The starting design was a 91-residue minibinder that laid its second and third helices, and the loop between them, across a surface formed mostly by strands of its target, a DUF6908 domain-containing protein. All structures and binding outcomes described here were computed, and none was measured.

Target sequence: MTREERIYKRLLKVFPDLESMDIGGHRKVVNEPYMPLSMDVLADTEYGRVISIAHNYVQNGDVMADPDMQLLVSFKKQTIQGMTFQNDGLGIYQECLFFDDNGKLMVQMSLLKSLNKFLDTWTKNLIAQGFVEAAQKQEVCDAD

Starting binder sequence: MKINLDLDVDVKEFVKVLSKEDTEIALRFKRAFRGGRKMSKKQAQFYIQAFLIRAAKEMSDEEAEEFLKALEKNEKLQEAAAFFEELLAER

On binder helix 3, F46 rested on target L42, A43, T45, V50 and F99, while Q43 and Y47 hydrogen-bonded to target Q70 and D68, respectively. In the preceding loop, M39 lay against target Y93 and S40 bonded to target E95. Helix 2 covered target V63 with L27 and R31. Salt bridges joined binder E24 to target K28, R28 and R54 to target D40, R34 to target D62, and K57 to target D22. Each mutant was made from, and compared with, the best design so far, termed the incumbent.

By the model's reckoning, the F51I and L68K double mutant bound about as well as the starting design. Neither position, in helices 3 and 4 respectively, held a steady target contact before or after mutation. New contacts appeared along helix 2, including a hydrogen bond from binder E24 to target S38, but brought no evident benefit, and the starting design remained the incumbent.

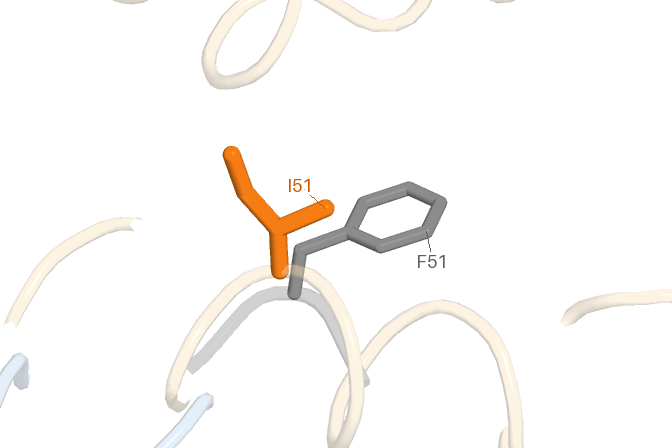
Close-up of F51I, with no target residue near enough to draw; close-ups show the old side chain in gray, the new one in orange and target residues in blue. Only one of the repeated predictions is pictured each time, with dashes for its possible hydrogen bonds; a bond that most other predictions lack is treated as absent in the text.

Predicted binding of the F46M mutant was essentially unchanged. The flexible methionine still reached target A43, V50 and F99 but gave up L42 and T45, while binder K42 gained contact with target D101. Partial coverage of this largely nonpolar patch apparently sufficed in this background. The mutation was not kept.

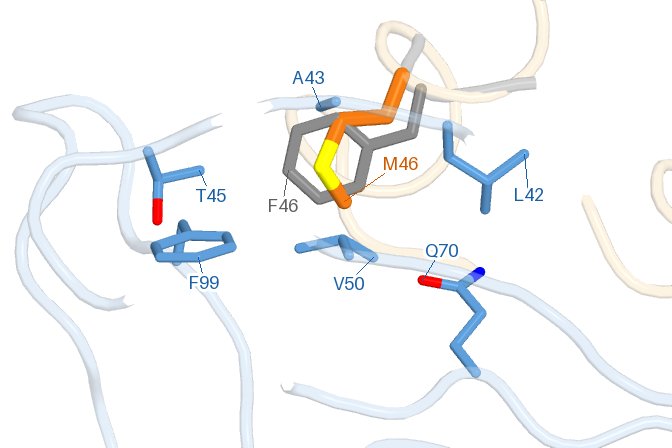
Close-up of F46M with target L42, A43, T45, V50, Q70 and F99.

When helix 2 was modified by R34Y, computed affinity held steady. The salt bridge to target D62 disappeared, and the uncharged tyrosine found no lasting partner, suggesting that this ion pair contributed little net binding. The incumbent retained R34.

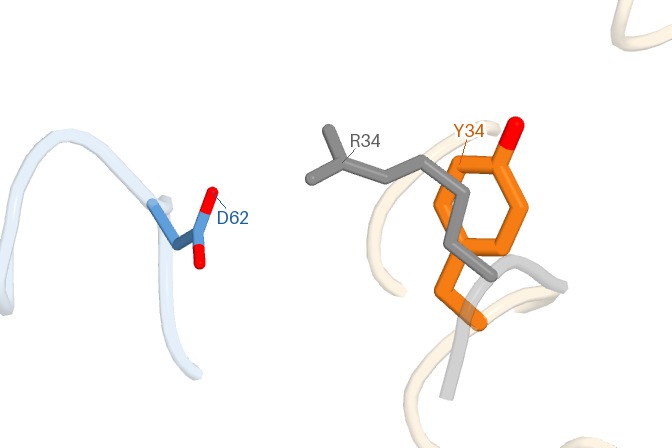
Close-up of R34Y with target D62.

The helix 2 mutation R31A moved predicted affinity up. Arginine had leaned on target V63 and M64; alanine kept V63 and formed a hydrogen bond through its backbone to target Q86. Binder R34 also gained a bond to the backbone of target V63, and binder K38 and I53 met target Y93 and G24, respectively. Removing a long side chain may have let the helix settle closer. This mutant became the incumbent.

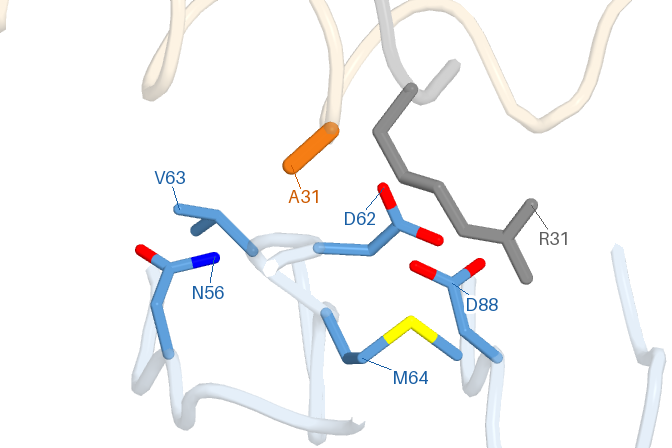
Close-up of R31A with target N56, D62, V63, M64 and D88.

I25E was introduced next, and modelled affinity improved. Neither residue at this helix 2 position touched the target consistently. Nearby, binder R28 exchanged its bonds with target S52 and D68 for a hydrogen bond to H26 and contacts with S38 and N56, while binder I53 left target G24. The new carboxylate may have helped orient R28, or simply suited the position better than a hydrophobic group. I25E was carried forward with R31A.

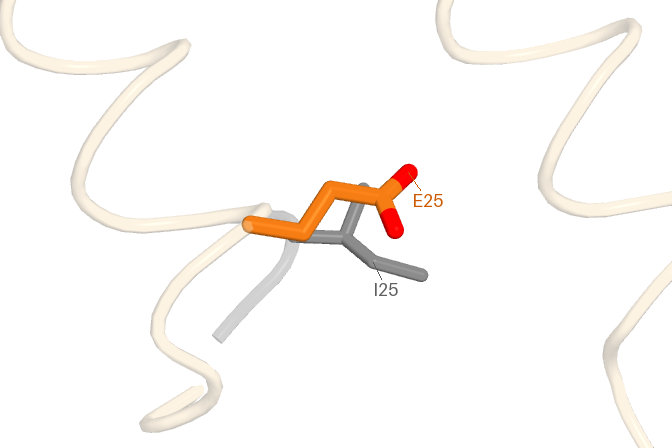
Close-up of I25E, with no target residue near enough to draw.

With L27M and F51Y, association with the target seemed to improve in the model. Methionine lay against target V63 from helix 2, as leucine had, and position 51 still made no steady target contact. Binder Q43 lost some packing against target Q70. These contacts did not explain the gain, and neither mutation could be credited alone. Both joined I25E and R31A in the incumbent.

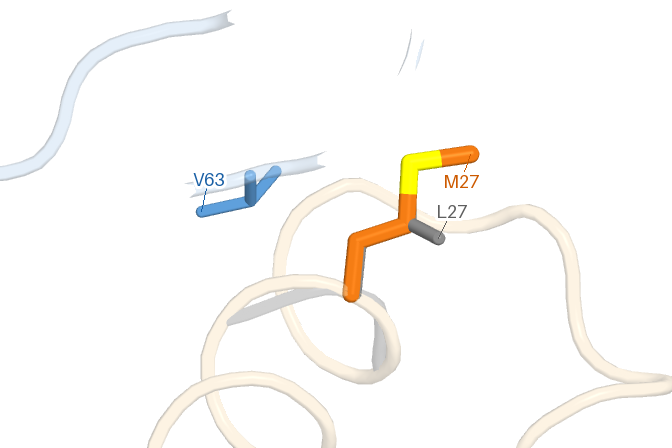
Close-up of L27M with target V63.

The model judged the Y47K mutant a weaker binder than the incumbent. The helix 3 tyrosine had rested on target L42, S52 and Q70 while hydrogen-bonding to D68. Lysine formed a salt bridge with D68 and kept L42 and Q70, but lost S52. Binder F46 also parted from target L42, and binder Q43 from the backbone of target F99. A complementary charge apparently could not replace the ring's support for this region, and Y47 was retained.

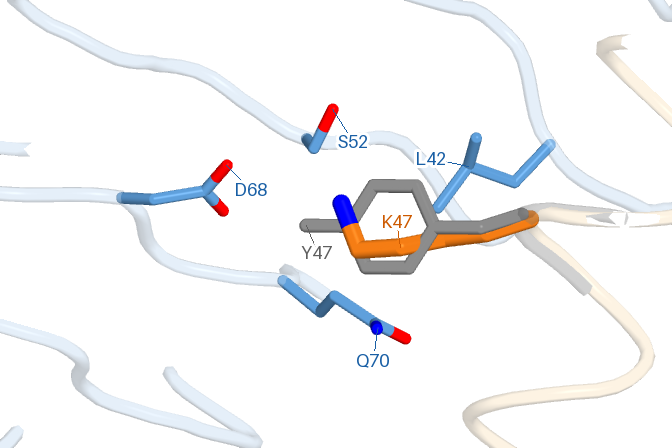
Close-up of Y47K with target L42, S52, D68 and Q70.

When F46M was made in the current incumbent, predicted binding was impaired. Methionine again kept target A43, V50 and F99 but lost L42, and binder K42 again met target D101. This time, hydrogen bonds were also lost between the binder Q43 backbone and target Q70, and between binder Q49 and the target L42 backbone. Those losses may explain why a previously neutral mutation now carried a cost. It was discarded.

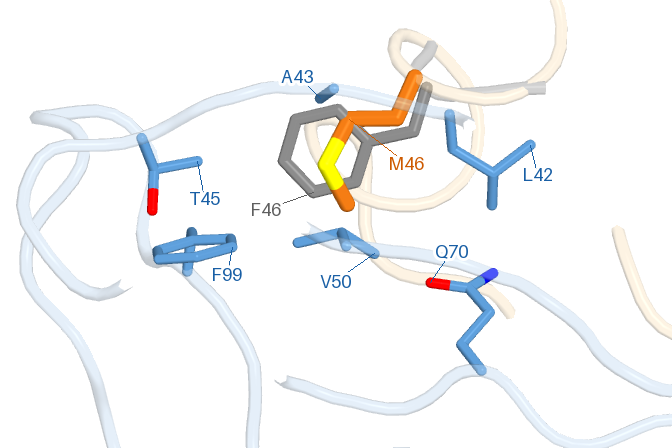
Close-up of F46M with target L42, A43, T45, V50, Q70 and F99.

When the same position was modified by F46V, computed affinity fell sharply. Valine touched target L42 and A43 but no longer V50 or F99, and binder Q49 lost its bond to the target L42 backbone. New contacts from binder K42 and Q43 to target D101 and F99, respectively, did not compensate. Valine was probably too short to span the patch, and its branched shape is also less favorable in a helix. F46 stayed.

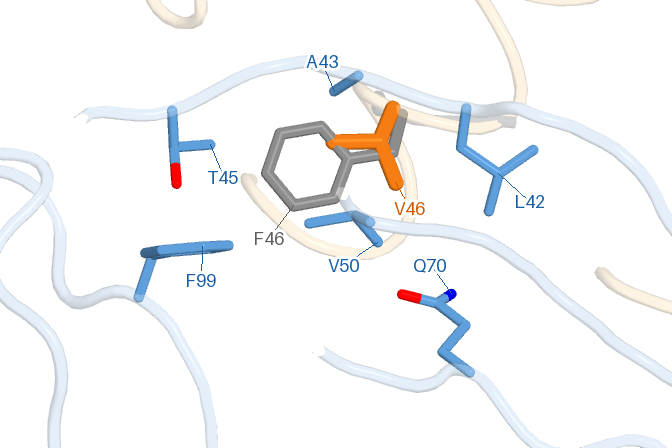
Close-up of F46V with target L42, A43, T45, V50, Q70 and F99.

The loop mutation M39L sent predicted affinity far down. Methionine had lain against target Y93, whereas leucine contacted T84 and E95 instead. Binder Q43 and R54 also lost their hydrogen bonds to the target backbone at F99 and G25, respectively. Although both side chains are hydrophobic, the unbranched, sulfur-containing methionine may have fitted the aromatic ring in a way that leucine could not. The incumbent was kept.

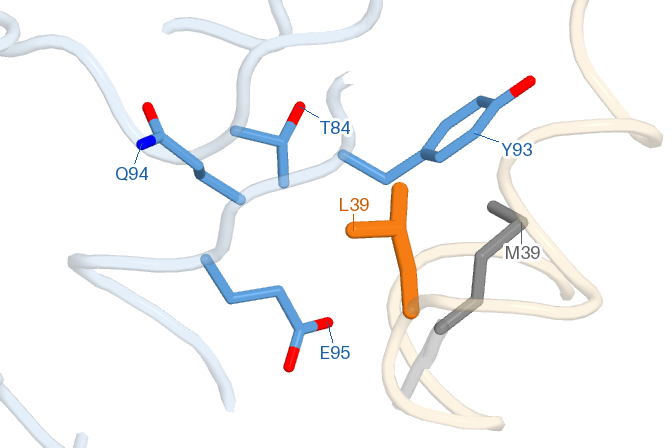
Close-up of M39L with target T84, Y93, Q94 and E95.

K41Y was introduced into helix 3, and modelled affinity worsened. Both lysine and tyrosine only grazed target D101, so the contacts offered no clear explanation. Loss of a positive charge near an acidic part of the target was one possible cause. The mutation was dropped.

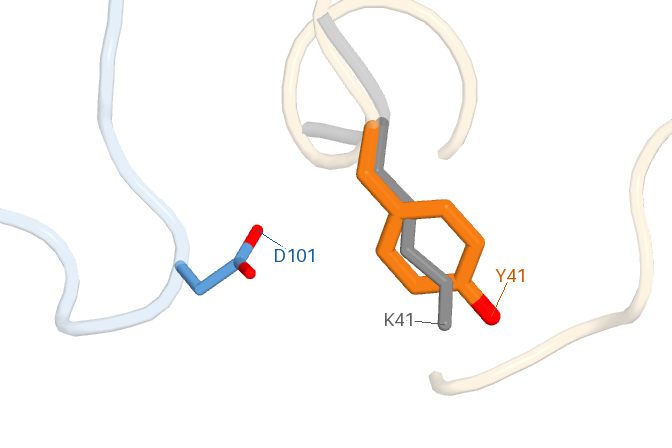
Close-up of K41Y with target D101.

With Q43T and F46M together in helix 3, predicted association deteriorated. Glutamine had bonded to target Q70 through both side chain and backbone, touched F98 and bonded to the F99 backbone; the shorter threonine bonded to target E95 instead. M46 again lacked contact with target L42, and binder Q49 lost its bond to that residue's backbone. Because F46M alone had been unfavorable in this background, the share due to Q43T was unclear. Neither was adopted.

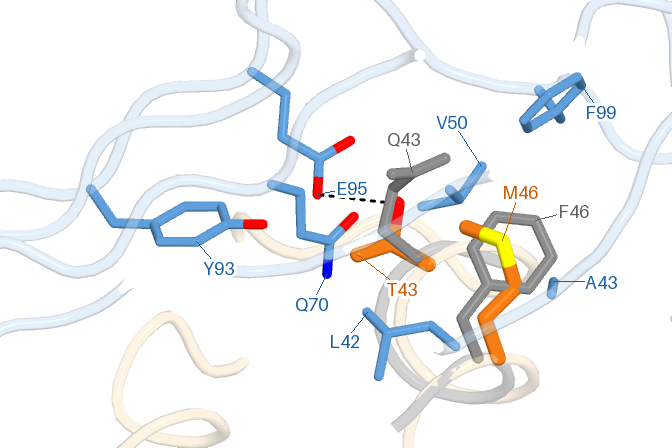
Close-up of Q43T and F46M with target L42, A43, V50, Q70, Y93, E95 and F99.

By the model's estimate, the E24Q and A50F mutant was a far weaker binder than the incumbent. Neutral glutamine in helix 2 lost the salt bridge to target K28. In helix 3, where alanine had touched only target L42, phenylalanine also reached G24 and D40. Binder F29 left target D40, and binder Q43, despite new packing, lost its bond to the target backbone, as did R54 at target G25. The large ring may have wedged the surfaces apart, but its effect could not be separated from that of the lost charge. Both mutations were discarded.

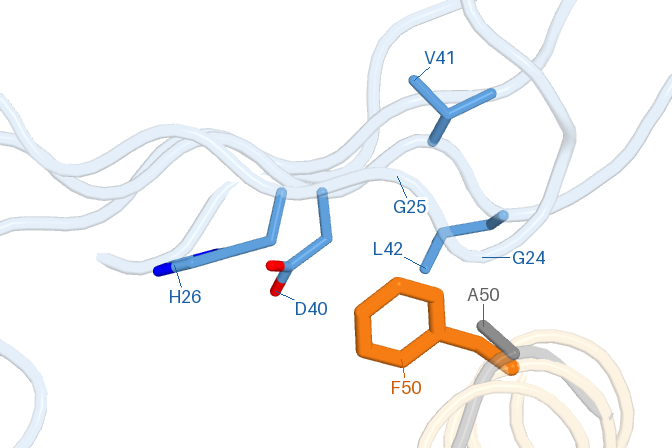
Close-up of A50F with target G24, G25, H26, D40, V41 and L42.

In terms of predicted binding, the I3F mutant was about level with the incumbent. Isoleucine in the N-terminal loop had only brushed target I23 and D44, and phenylalanine brushed I23 alone. The position seemed too peripheral for a larger hydrophobic group to matter, and I3 remained.

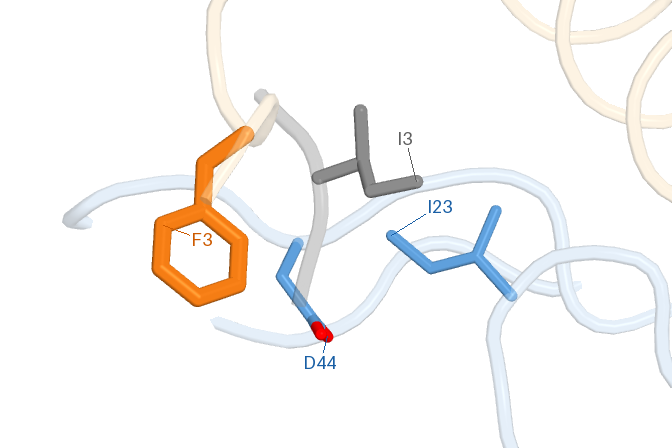
Close-up of I3F with target I23 and D44.

When helix 3 was altered by K42I, computed affinity held steady. Isoleucine rested on target F99 just as lysine had, and binder I3 gained contact with target A43. The contact with F99 therefore probably relied on lysine's hydrocarbon stem more than on its charge. The mutation was not carried forward.

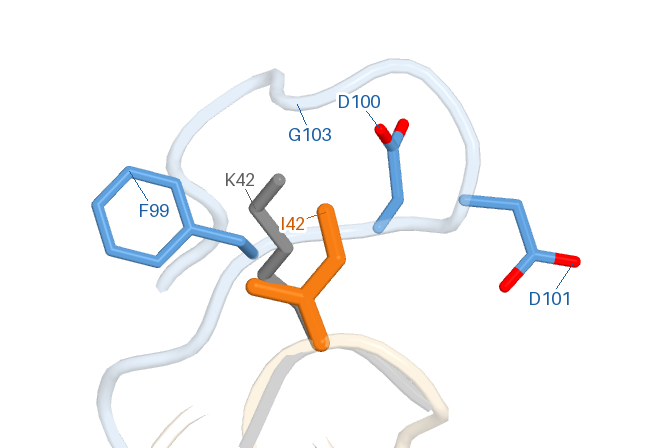
Close-up of K42I with target F99, D100, D101 and G103.

Q43M brought predicted affinity steeply down. Methionine lay against target Q70 and M83, but the hydrogen bonds to Q70 and the F99 backbone vanished, along with the contact with F98. Binder F46 also lost target L42. Since the two side chains are similar in length, the result pointed to the amide as the important feature of glutamine. Q43 was retained.

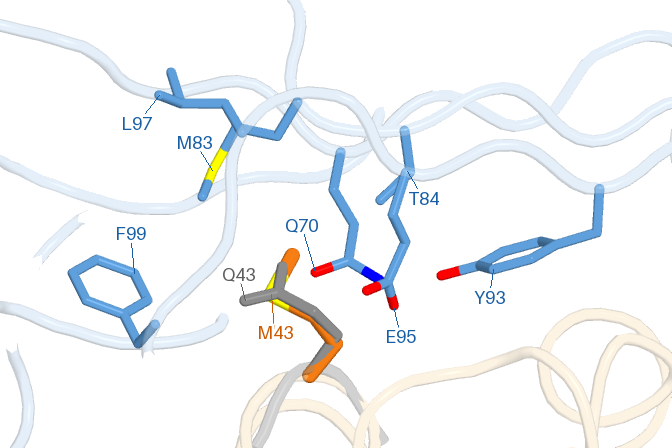
Close-up of Q43M with target Q70, M83, T84, Y93, E95, L97 and F99.

F46M and Y47K were introduced together, and modelled affinity worsened. M46 lost target L42, while K47 kept target L42 and Q70 but lost S52 and this time formed no salt bridge with D68. The binder Q43 backbone no longer bonded to target Q70, Q43 lost its bond to the target F99 backbone, and binder F29 left target D40. Each mutation had been unfavorable alone in this background, and pairing them gave no rescue. The incumbent stood.

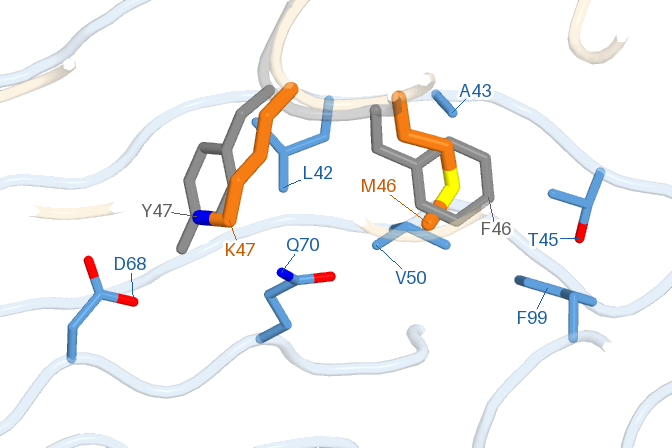
Close-up of F46M and Y47K with target L42, A43, T45, V50, D68, Q70 and F99.

The best design overall carried I25E, L27M, R31A and F51Y. It was predicted to bind far better than the starting design, and its interface was modelled with confidence.

Final binder sequence: MKINLDLDVDVKEFVKVLSKEDTEEAMRFKAAFRGGRKMSKKQAQFYIQAYLIRAAKEMSDEEAEEFLKALEKNEKLQEAAAFFEELLAER

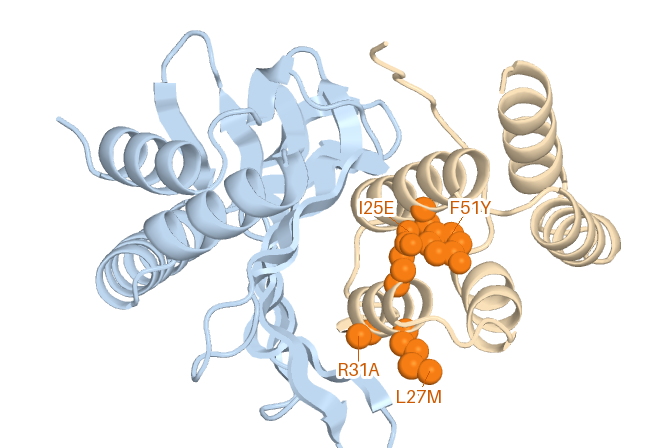
The final complex, with the target in pale blue, the binder in pale orange and side chains that differ from the start as orange spheres.

For this target, the predictions favored a binder anchored by helix 3 and the preceding loop. They preferred phenylalanine at 46 to span target L42, A43, V50 and F99, tyrosine at 47 to combine ring packing with a hydrogen bond to target D68, glutamine at 43 to bond with target Q70 and the F99 backbone, and methionine at 39 against target Y93. Around this core, the best design paired binder E24 with target K28, R28 and R54 with target D40, S40 with target E95, and K57 with target D22, although none of these binder positions was tested alone.

The predicted gains came from outside that core: a small residue at binder position 31, glutamate at 25, and methionine at 27 together with tyrosine at 51. Positions 3, 34 and 42 tolerated the substitutions tried, without benefit. The predictions disfavored replacing the rings at 46 and 47 in the improved design, removing the amide at 43, placing leucine at 39 or tyrosine at 41, and combining a bulky residue at 50 with loss of the negative charge at 24.